The surface this nanobody covers on ferrous iron transport protein A, from Actinomycetes, is made of short strands and their neighboring loops, with leucines and valines lying among charged side chains. Every structure and outcome here is a computer prediction, and none is a measurement of binding.

Target: MGLWLGKPMRHTLQCMDADASTLAALPVGSRAVIETPLLDRARVRRLAELGLRAGTEVLVLHRTAGGGRVIAVQDARIALDRSTLRALPARSLPVGPA

Starting nanobody: QVKLEESGGGLVQAGGSLRLSCAASGSVSSLFLVGWFRQAPGKEREFVADITWSRGLTYYADSVKGRFTIYRDNYKNTVYLQMNSLKPEDTAVYYCNAYGRRNWQSYWGQGTQVTVSS

The predicted pose of the binder on its target:
Amino acid sequence: MGLWLGKPMRHTLQCMDADASTLAALPVGSRAVIETPLLDRARVRRLAELGLRAGTEVLVLHRTAGGGRVIAVQDARIALDRSTLRALPARSLPVGPA
Amino acid sequence: QVKLEESGGGLVQAGGSLRLSCAASGSVSSLFLVGWFRQAPGKEREFVADITWSRGLTYYADSVKGRFTIYRDNYKNTVYLQMNSLKPEDTAVYYCNAYGRRNWQSYWGQGTQVTVSS
């Protein structure tokens, strides 16, 4: 038992901070760093050949039909479908001076 | 920094054509990507087309493929959107958008109105 009278809630119990945040959930204009794709080894390798490996910074350029997105990776644009985006964990980066 | 100035909007009959211009000034050597978004009243802003600044590689939304052409004039630091076979559903404010190479800093123009009457 320990009823606090001070600050009520330090946190949200139902964290919707998108702790499972993926590229599929990020809005247009977001910068993010991707993590290891949650896919089989062959698909992870193919994504890495396109430059999409853990630690890579990406920019979400626009949405496509069916929940897909086009993203920037360095000087390239890559179209990814929704299922692939849902398998790419990502941490968004703040917009600001670098 | 970079400034974007749009021009070329106006009123046109369905089936007609317009060419939009987006003139970039300032630190233009830092640009990575320039393109167009549009927003009709009551709708979300949607992608139209873009072009990479240095290599000229284009990409189009499905709704405009075959009707719109984006291109860059290397000498004028200007990106054009040639819009042919216009339809009433193309009516929107068209915004030029650019991203810088280093931080992907985003730049936006003020918008230019395109109205397509039937």

Numbering runs sequentially along each chain, without antibody conventions. Swaps are always in the binder, and each variant is compared with the baseline, the best design up to that point.

We begin with W104H in CDR3, where the binder's Trp104 lies against the target's Glu57, Val58, Leu59 and Ala72. The swap is predicted to be damaging. The variant has no reliable pose, so its contacts are unknown, but a smaller, more polar ring plausibly suits this largely nonpolar patch less well.

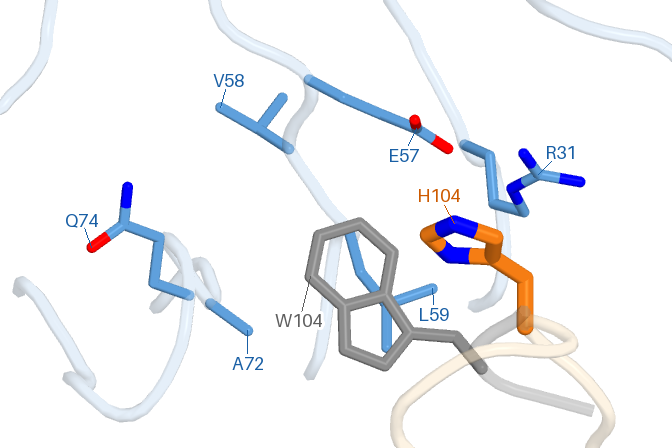
W104H laid onto the baseline pose near target Val58, Leu59 and Ala72, with the old side chain gray, the new one orange and target residues blue. Only one of the repeated predictions is pictured each time, with dashes for its possible hydrogen bonds; the text goes by what most predictions agree on, which may be fewer bonds.

In L57R/N103I, the binder gives up CDR2's Leu57, whose backbone hydrogen-bonds to the target's Arg77, and CDR3's Asn103, which only grazes the target's Arg31. The calculation disfavors the pair, and its placement is uncertain. A new positive charge near Arg77 could be repelled, though either swap may be responsible.

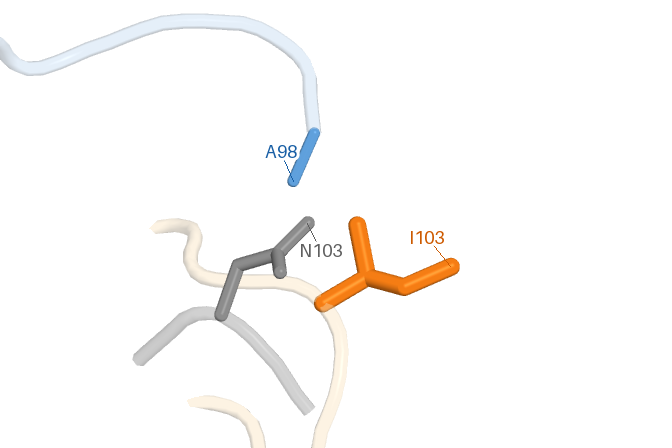
N103I laid onto the baseline pose, with target Ala98.

D50E/N103D lengthens CDR2's Asp50, which forms a salt bridge with the target's Arg77, and puts an acid in place of the peripheral Asn103. This is predicted to be damaging. No dependable pose shows why, but keeping the negative charge at position 50 is evidently not enough in this combination.

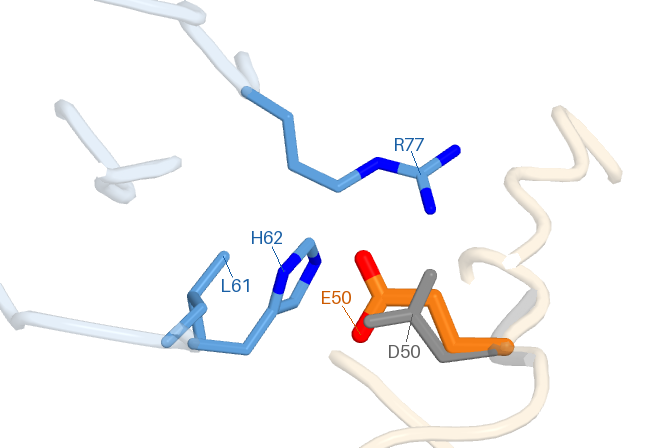
D50E laid onto the baseline pose beside target Leu61, His62 and Arg77.

D50Y/I51L replaces the same salt-bridging aspartate with an aromatic ring and alters the adjacent Ile51, which has only a marginal contact with the target's Arg77. The variant is disfavored. Its binding mode is unresolved, and the effects of the two swaps cannot be separated.

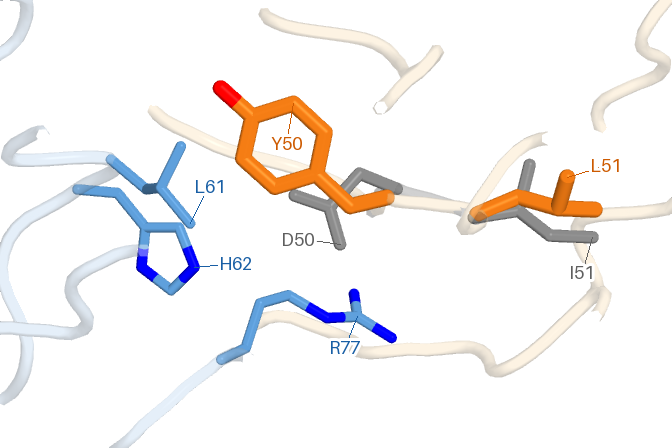
D50Y/I51L laid onto the baseline pose, with target Leu61, His62 and Arg77.

Over in CDR1, L33F enlarges a leucine that rests on the target's Leu61 and Arg77. The prediction is that this is damaging. A rigid phenyl ring may fit poorly where the leucine sits, although there is no trustworthy pose to check that against.

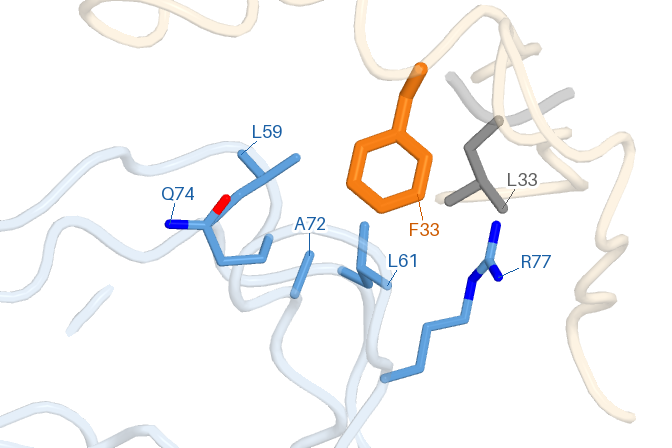
L33F with target Leu59, Leu61, Ala72, Gln74 and Arg77.

Y59F/R101H takes the hydroxyl off CDR2's Tyr59, which leans on the target's His62 and Val70, and replaces CDR3's Arg101, which brushes the target's Asp75. The calculation disfavors it and cannot place it with confidence. Losing the hydroxyl or a positive charge near the aspartate could each carry a cost.

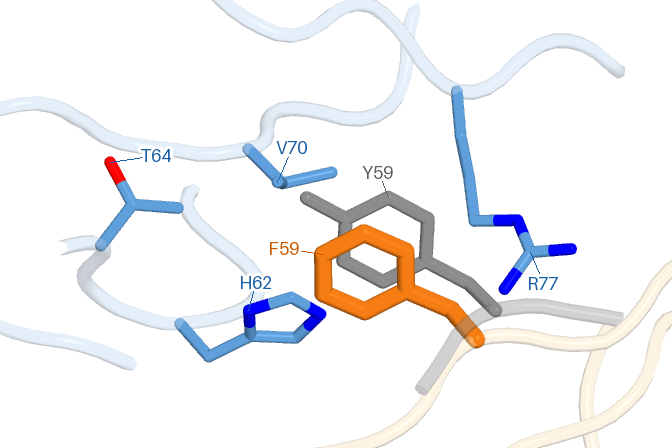
Y59F beside target His62, Thr64, Val70 and Arg77.

T58S removes a methyl group from CDR2's Thr58, a residue hardly in contact with the target's Arg77. It is predicted to be tolerated, scoring about level with the baseline, and is not carried forward. The pose is uncertain, but little effect is reasonable for a small change at the interface's edge.

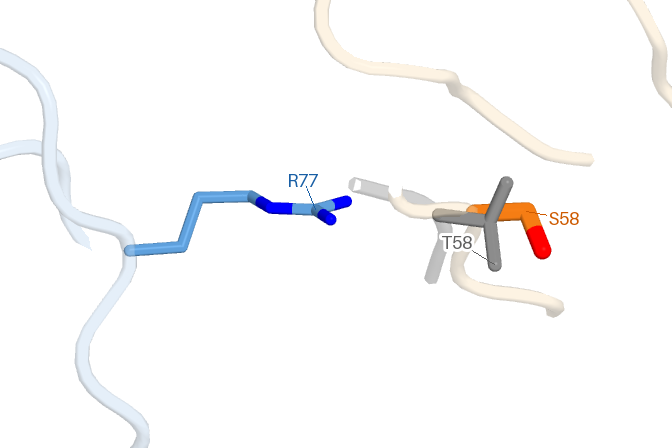
T58S and target Arg77.

Y99F removes the hydroxyl from CDR3's Tyr99, which sits against the target's Leu59 and Leu61. This swap is disfavored by the calculation. Since the ring is retained, the hydroxyl seems to matter, but the starting contacts do not explain why, and the variant yields no reliable pose.

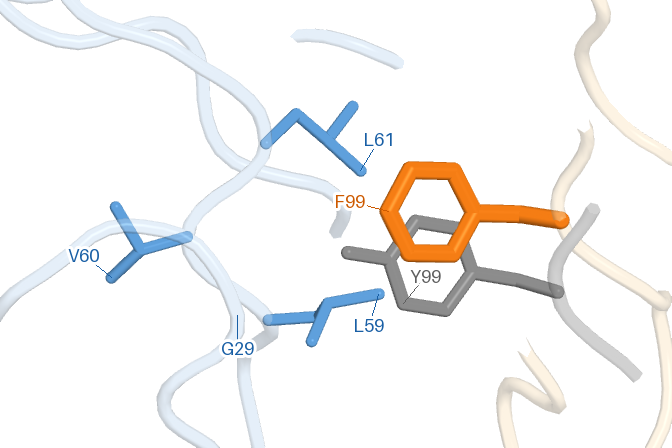
Y99F among target Gly29, Leu59, Val60 and Leu61.

With F32I/I51V, CDR1 loses the ring of Phe32, which covers the target's Ala72 and Asp75, while the marginal Ile51 gets shorter. The combination is predicted to be damaging, and its pose is unsettled. Losing a flat packing surface is a possible cause, though the valine may contribute.

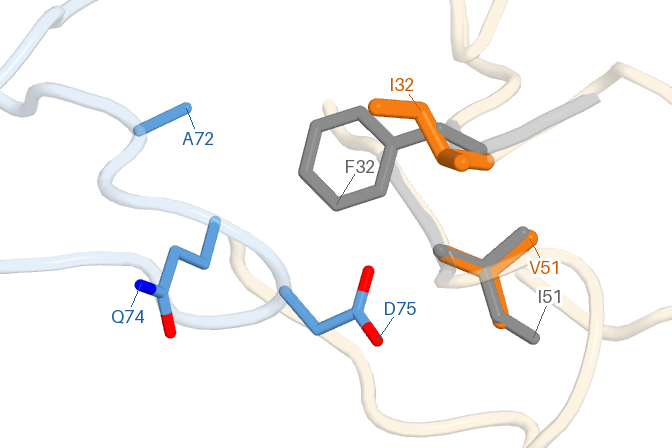
F32I/I51V laid onto the baseline pose near target Ala72, Gln74 and Asp75.

D50N/Y59F neutralizes the binder's partner for Arg77 and again strips the hydroxyl from the tyrosine lying on the target's His62 and Val70. The calculation disfavors this pair. Both swaps weaken the potential for polar interactions, but without a credible pose neither can be singled out.

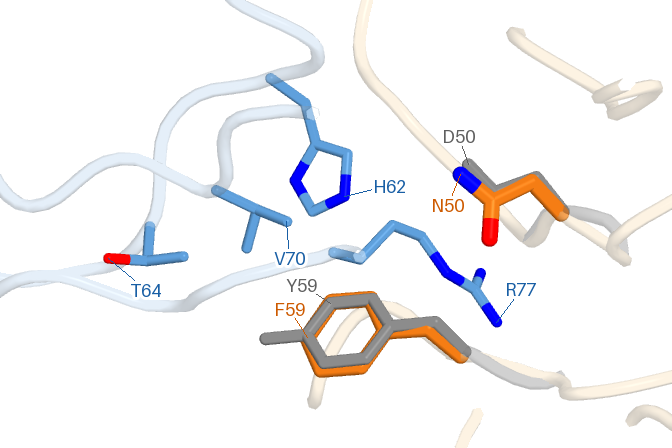
D50N/Y59F laid onto the baseline pose, with target His62, Thr64, Val70 and Arg77.

D50W exchanges Asp50, and its salt bridge to the target's Arg77, for the largest aromatic side chain. It is predicted to be strongly advantageous and becomes the baseline. The binder shifts on the target, and Trp50 settles against Gly29, Leu59 and Leu61. In the framework, Phe47 leaves the target's His62 for Val28 and Gly29, and Phe37 reaches the target's Val95. The binder's Leu33 loses its contacts with Leu61 and Arg77.

Glycine has no side chain, so a broad indole can lie close to the backbone there while covering the neighboring leucines. That packing, together with the new pose, probably outweighs the lost salt bridge. The earlier tyrosine at this position brought no gain, which may reflect its smaller ring or the I51L that came with it.

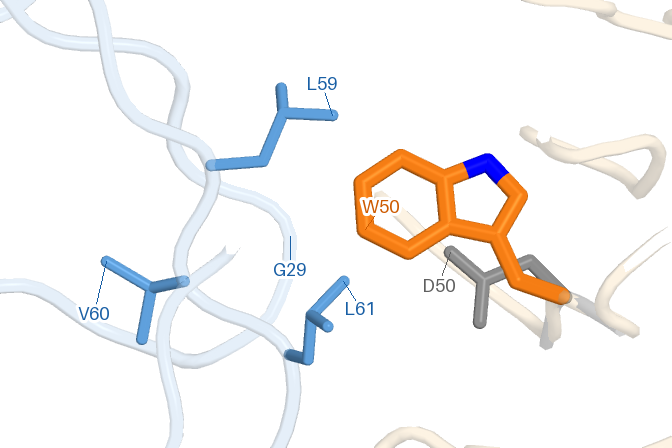
D50W, with the old binder laid onto the new pose, beside target Gly29, Leu59, Val60 and Leu61.

On this baseline comes W104F. Trp104 now touches the target's Glu57, Val58, Leu59, Ala72, Val73 and Gln74, and hydrogen-bonds to the Gln74 backbone. The calculation favors the swap, so it joins D50W in the baseline. Phe104 keeps the same packing partners and gives up the bond to Gln74, while its own backbone gains one to the target's Arg31. A smaller side chain that stays nonpolar, unlike histidine, may let the loop seat more comfortably.

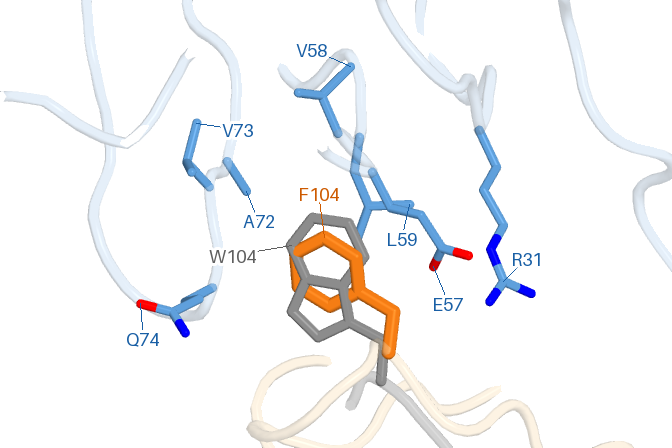
W104F with target Arg31, Glu57, Val58, Leu59, Ala72, Val73 and Gln74.

Y99Q substitutes a flexible amide for Tyr99, which in the current pose lies against the target's Arg31 and Leu59. The swap is predicted to be damaging. Gln99 keeps Leu59 but loses Arg31, and both the Phe104 bond to Arg31 and the packing of Leu57 on Arg77 disappear. New contacts from the binder's Phe32 to Leu59, and from its Arg45 to Val95 and Gly96, do not compensate. Taken with Y99F, this suggests that the position needs both the ring and the hydroxyl.

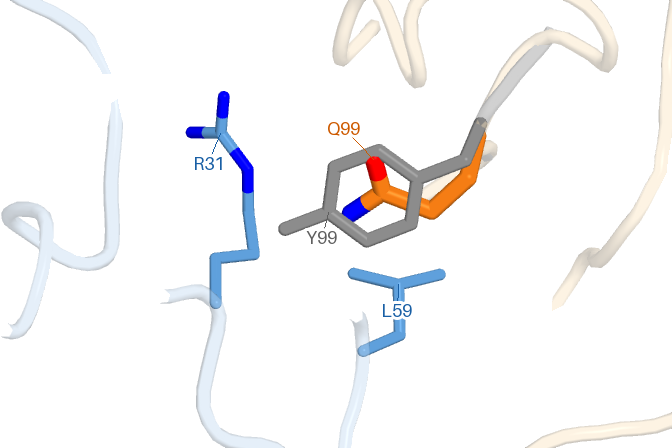
Y99Q next to target Arg31 and Leu59.

F104L makes position 104 aliphatic, replacing the phenylalanine that spans the target's Glu57 to Leu59 and Ala72 to Gln74 and bonds through its backbone to Arg31. This is predicted to be tolerated, with no real change, and the baseline keeps Phe104. Leu104 preserves the backbone bond and touches Val58, Leu59 and Gln74, letting go of the rest. Hydrophobic contact with those residues appears sufficient, even without a ring.

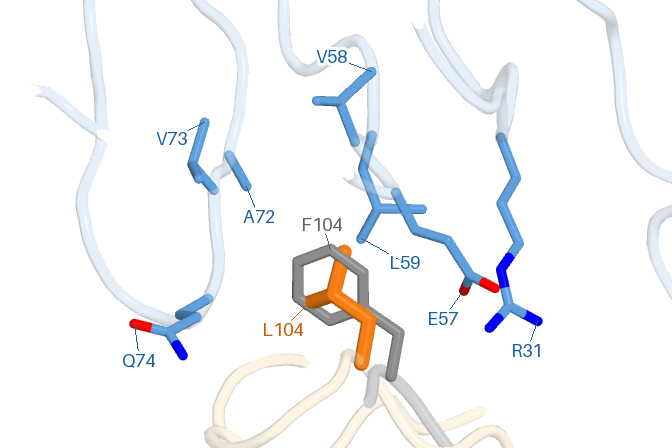
F104L amid target Arg31, Glu57, Val58, Leu59, Ala72, Val73 and Gln74.

F32K puts a positive charge where Phe32 rests on the target's Ala72 and Asp75. The calculation strongly disfavors it. Lys32 hydrogen-bonds to the backbone of Gln74, but makes no salt bridge with Asp75 and loses the ring's packing. The binder's Leu57 also comes off Arg77, and Phe104 loses its bond to Arg31. The phenyl ring seems to help seat the surrounding interface, a reading that also fits the earlier variant with isoleucine here.

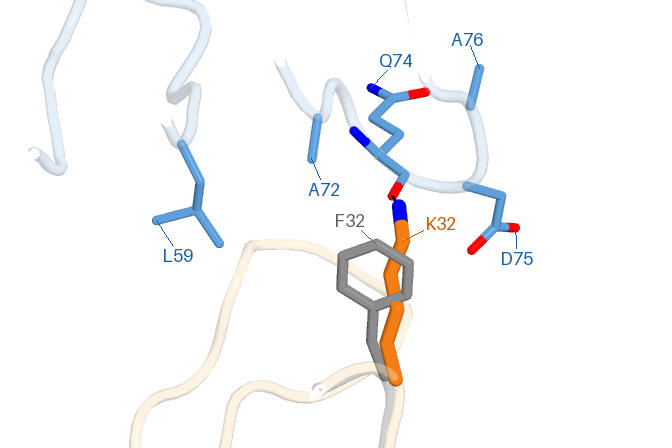
F32K near target Leu59, Ala72, Gln74, Asp75 and Ala76.

L57F/N103D changes Leu57, now packed against the target's Arg77, and Asn103, which skims the target's Arg31 and Glu57. Together they are predicted to be damaging. Phe57 still contacts Arg77, Asp103 remains peripheral, and the binder's Tyr59 even gains a hydrogen bond to Arg77. These contacts do not account for the decline.

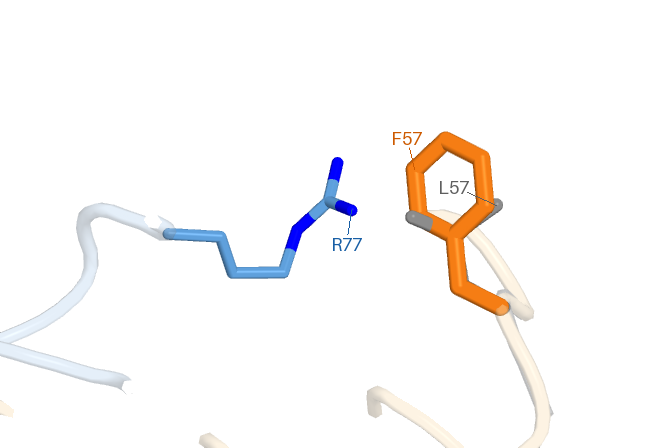
L57F alongside target Arg77.

W50T/L57Y swaps out the tryptophan covering the target's Gly29 and Leu61, along with the leucine on Arg77. The prediction is severely damaging, and the binder can no longer be placed reliably. Threonine is much too small to replace the indole's surface, which makes it the likelier cause given the effect of D50W alone, but Tyr57 may share the blame.

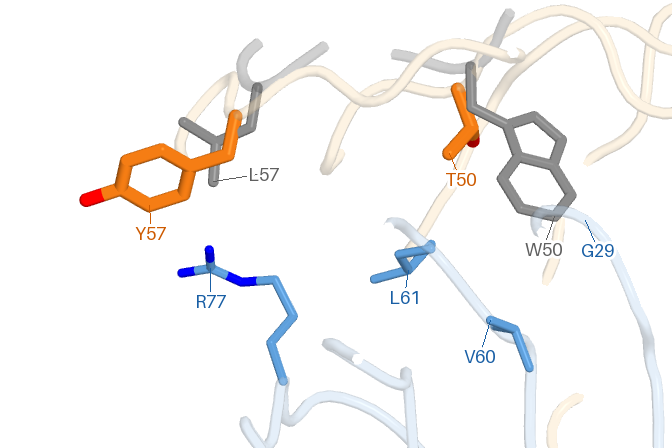
W50T/L57Y with target Gly29, Val60, Leu61 and Arg77.

L57P/R102K replaces that same leucine on Arg77 with proline, and changes CDR3's Arg102, which has no consistent target contact. The pair is favored by the calculation and enters the baseline. Pro57 stays against Arg77, while Lys102 only just reaches Gln74. Arg77 also gains packing from the binder's Phe32 and hydrogen bonds from its Thr52 and Tyr59. A compact, rigid proline may shape CDR2 around the arginine better than the larger residues tried here, although its effect is not isolated from that of R102K.

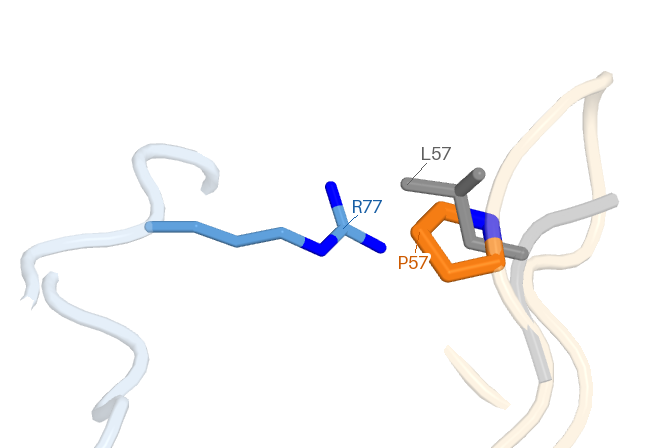
L57P beside target Arg77.

The best design overall is therefore D50W/L57P/R102K/W104F. It is predicted to be far better than the starting nanobody, and its modelled interface is a confident one.

Final nanobody: QVKLEESGGGLVQAGGSLRLSCAASGSVSSLFLVGWFRQAPGKEREFVAWITWSRGPTYYADSVKGRFTIYRDNYKNTVYLQMNSLKPEDTAVYYCNAYGRKNFQSYWGQGTQVTVSS

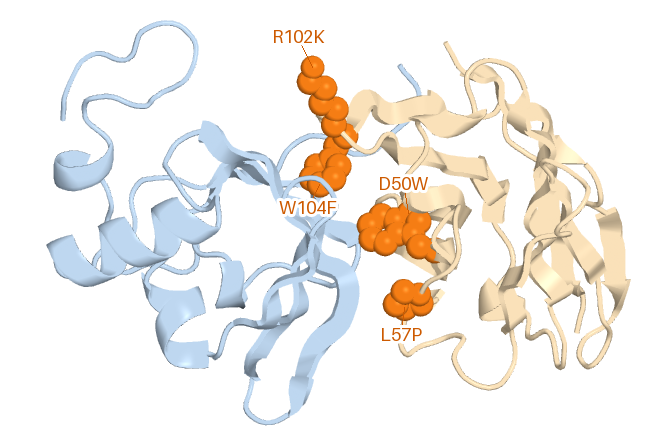
The final complex, with the target pale blue, the binder pale orange and side chains that differ from the start as orange spheres.

What the predictions favor on this target is nonpolar coverage of the strands, supported by hydrogen bonds to its arginines. Binder position 50 does best with tryptophan over the target's Gly29 and Leu61. Position 104 wants a medium-sized hydrophobe, phenylalanine or leucine, against Val58, Leu59 and Gln74, with its backbone bonded to Arg31. Position 99 prefers tyrosine against Arg31 and Leu59, and position 32 prefers phenylalanine over Ala72, Asp75 and Arg77.

Around the target's Arg77, the favored arrangement uses neutral partners: the hydroxyl-bearing Thr52 and Tyr59 for hydrogen bonds, and Pro57, tested only with Lys102, for packing. The framework extends the modelled interface, with Phe47 on the target's Val28 and Gly29, Phe37, Arg45 and Trp108 along the Val95 to Pro97 tail, and Asp62 in a salt bridge with the target's Arg63.

The calculations argue against lysine at 32, histidine at 104, phenylalanine or glutamine at 99 and, in the starting pose, phenylalanine at 33. Small polar residues at 50, bulky replacements at 57 and loss of the Tyr59 hydroxyl also look unpromising, though that evidence comes from paired swaps. A salt bridge to Arg77 need not be preserved, since the largest predicted gain comes from trading it for a broad aromatic contact.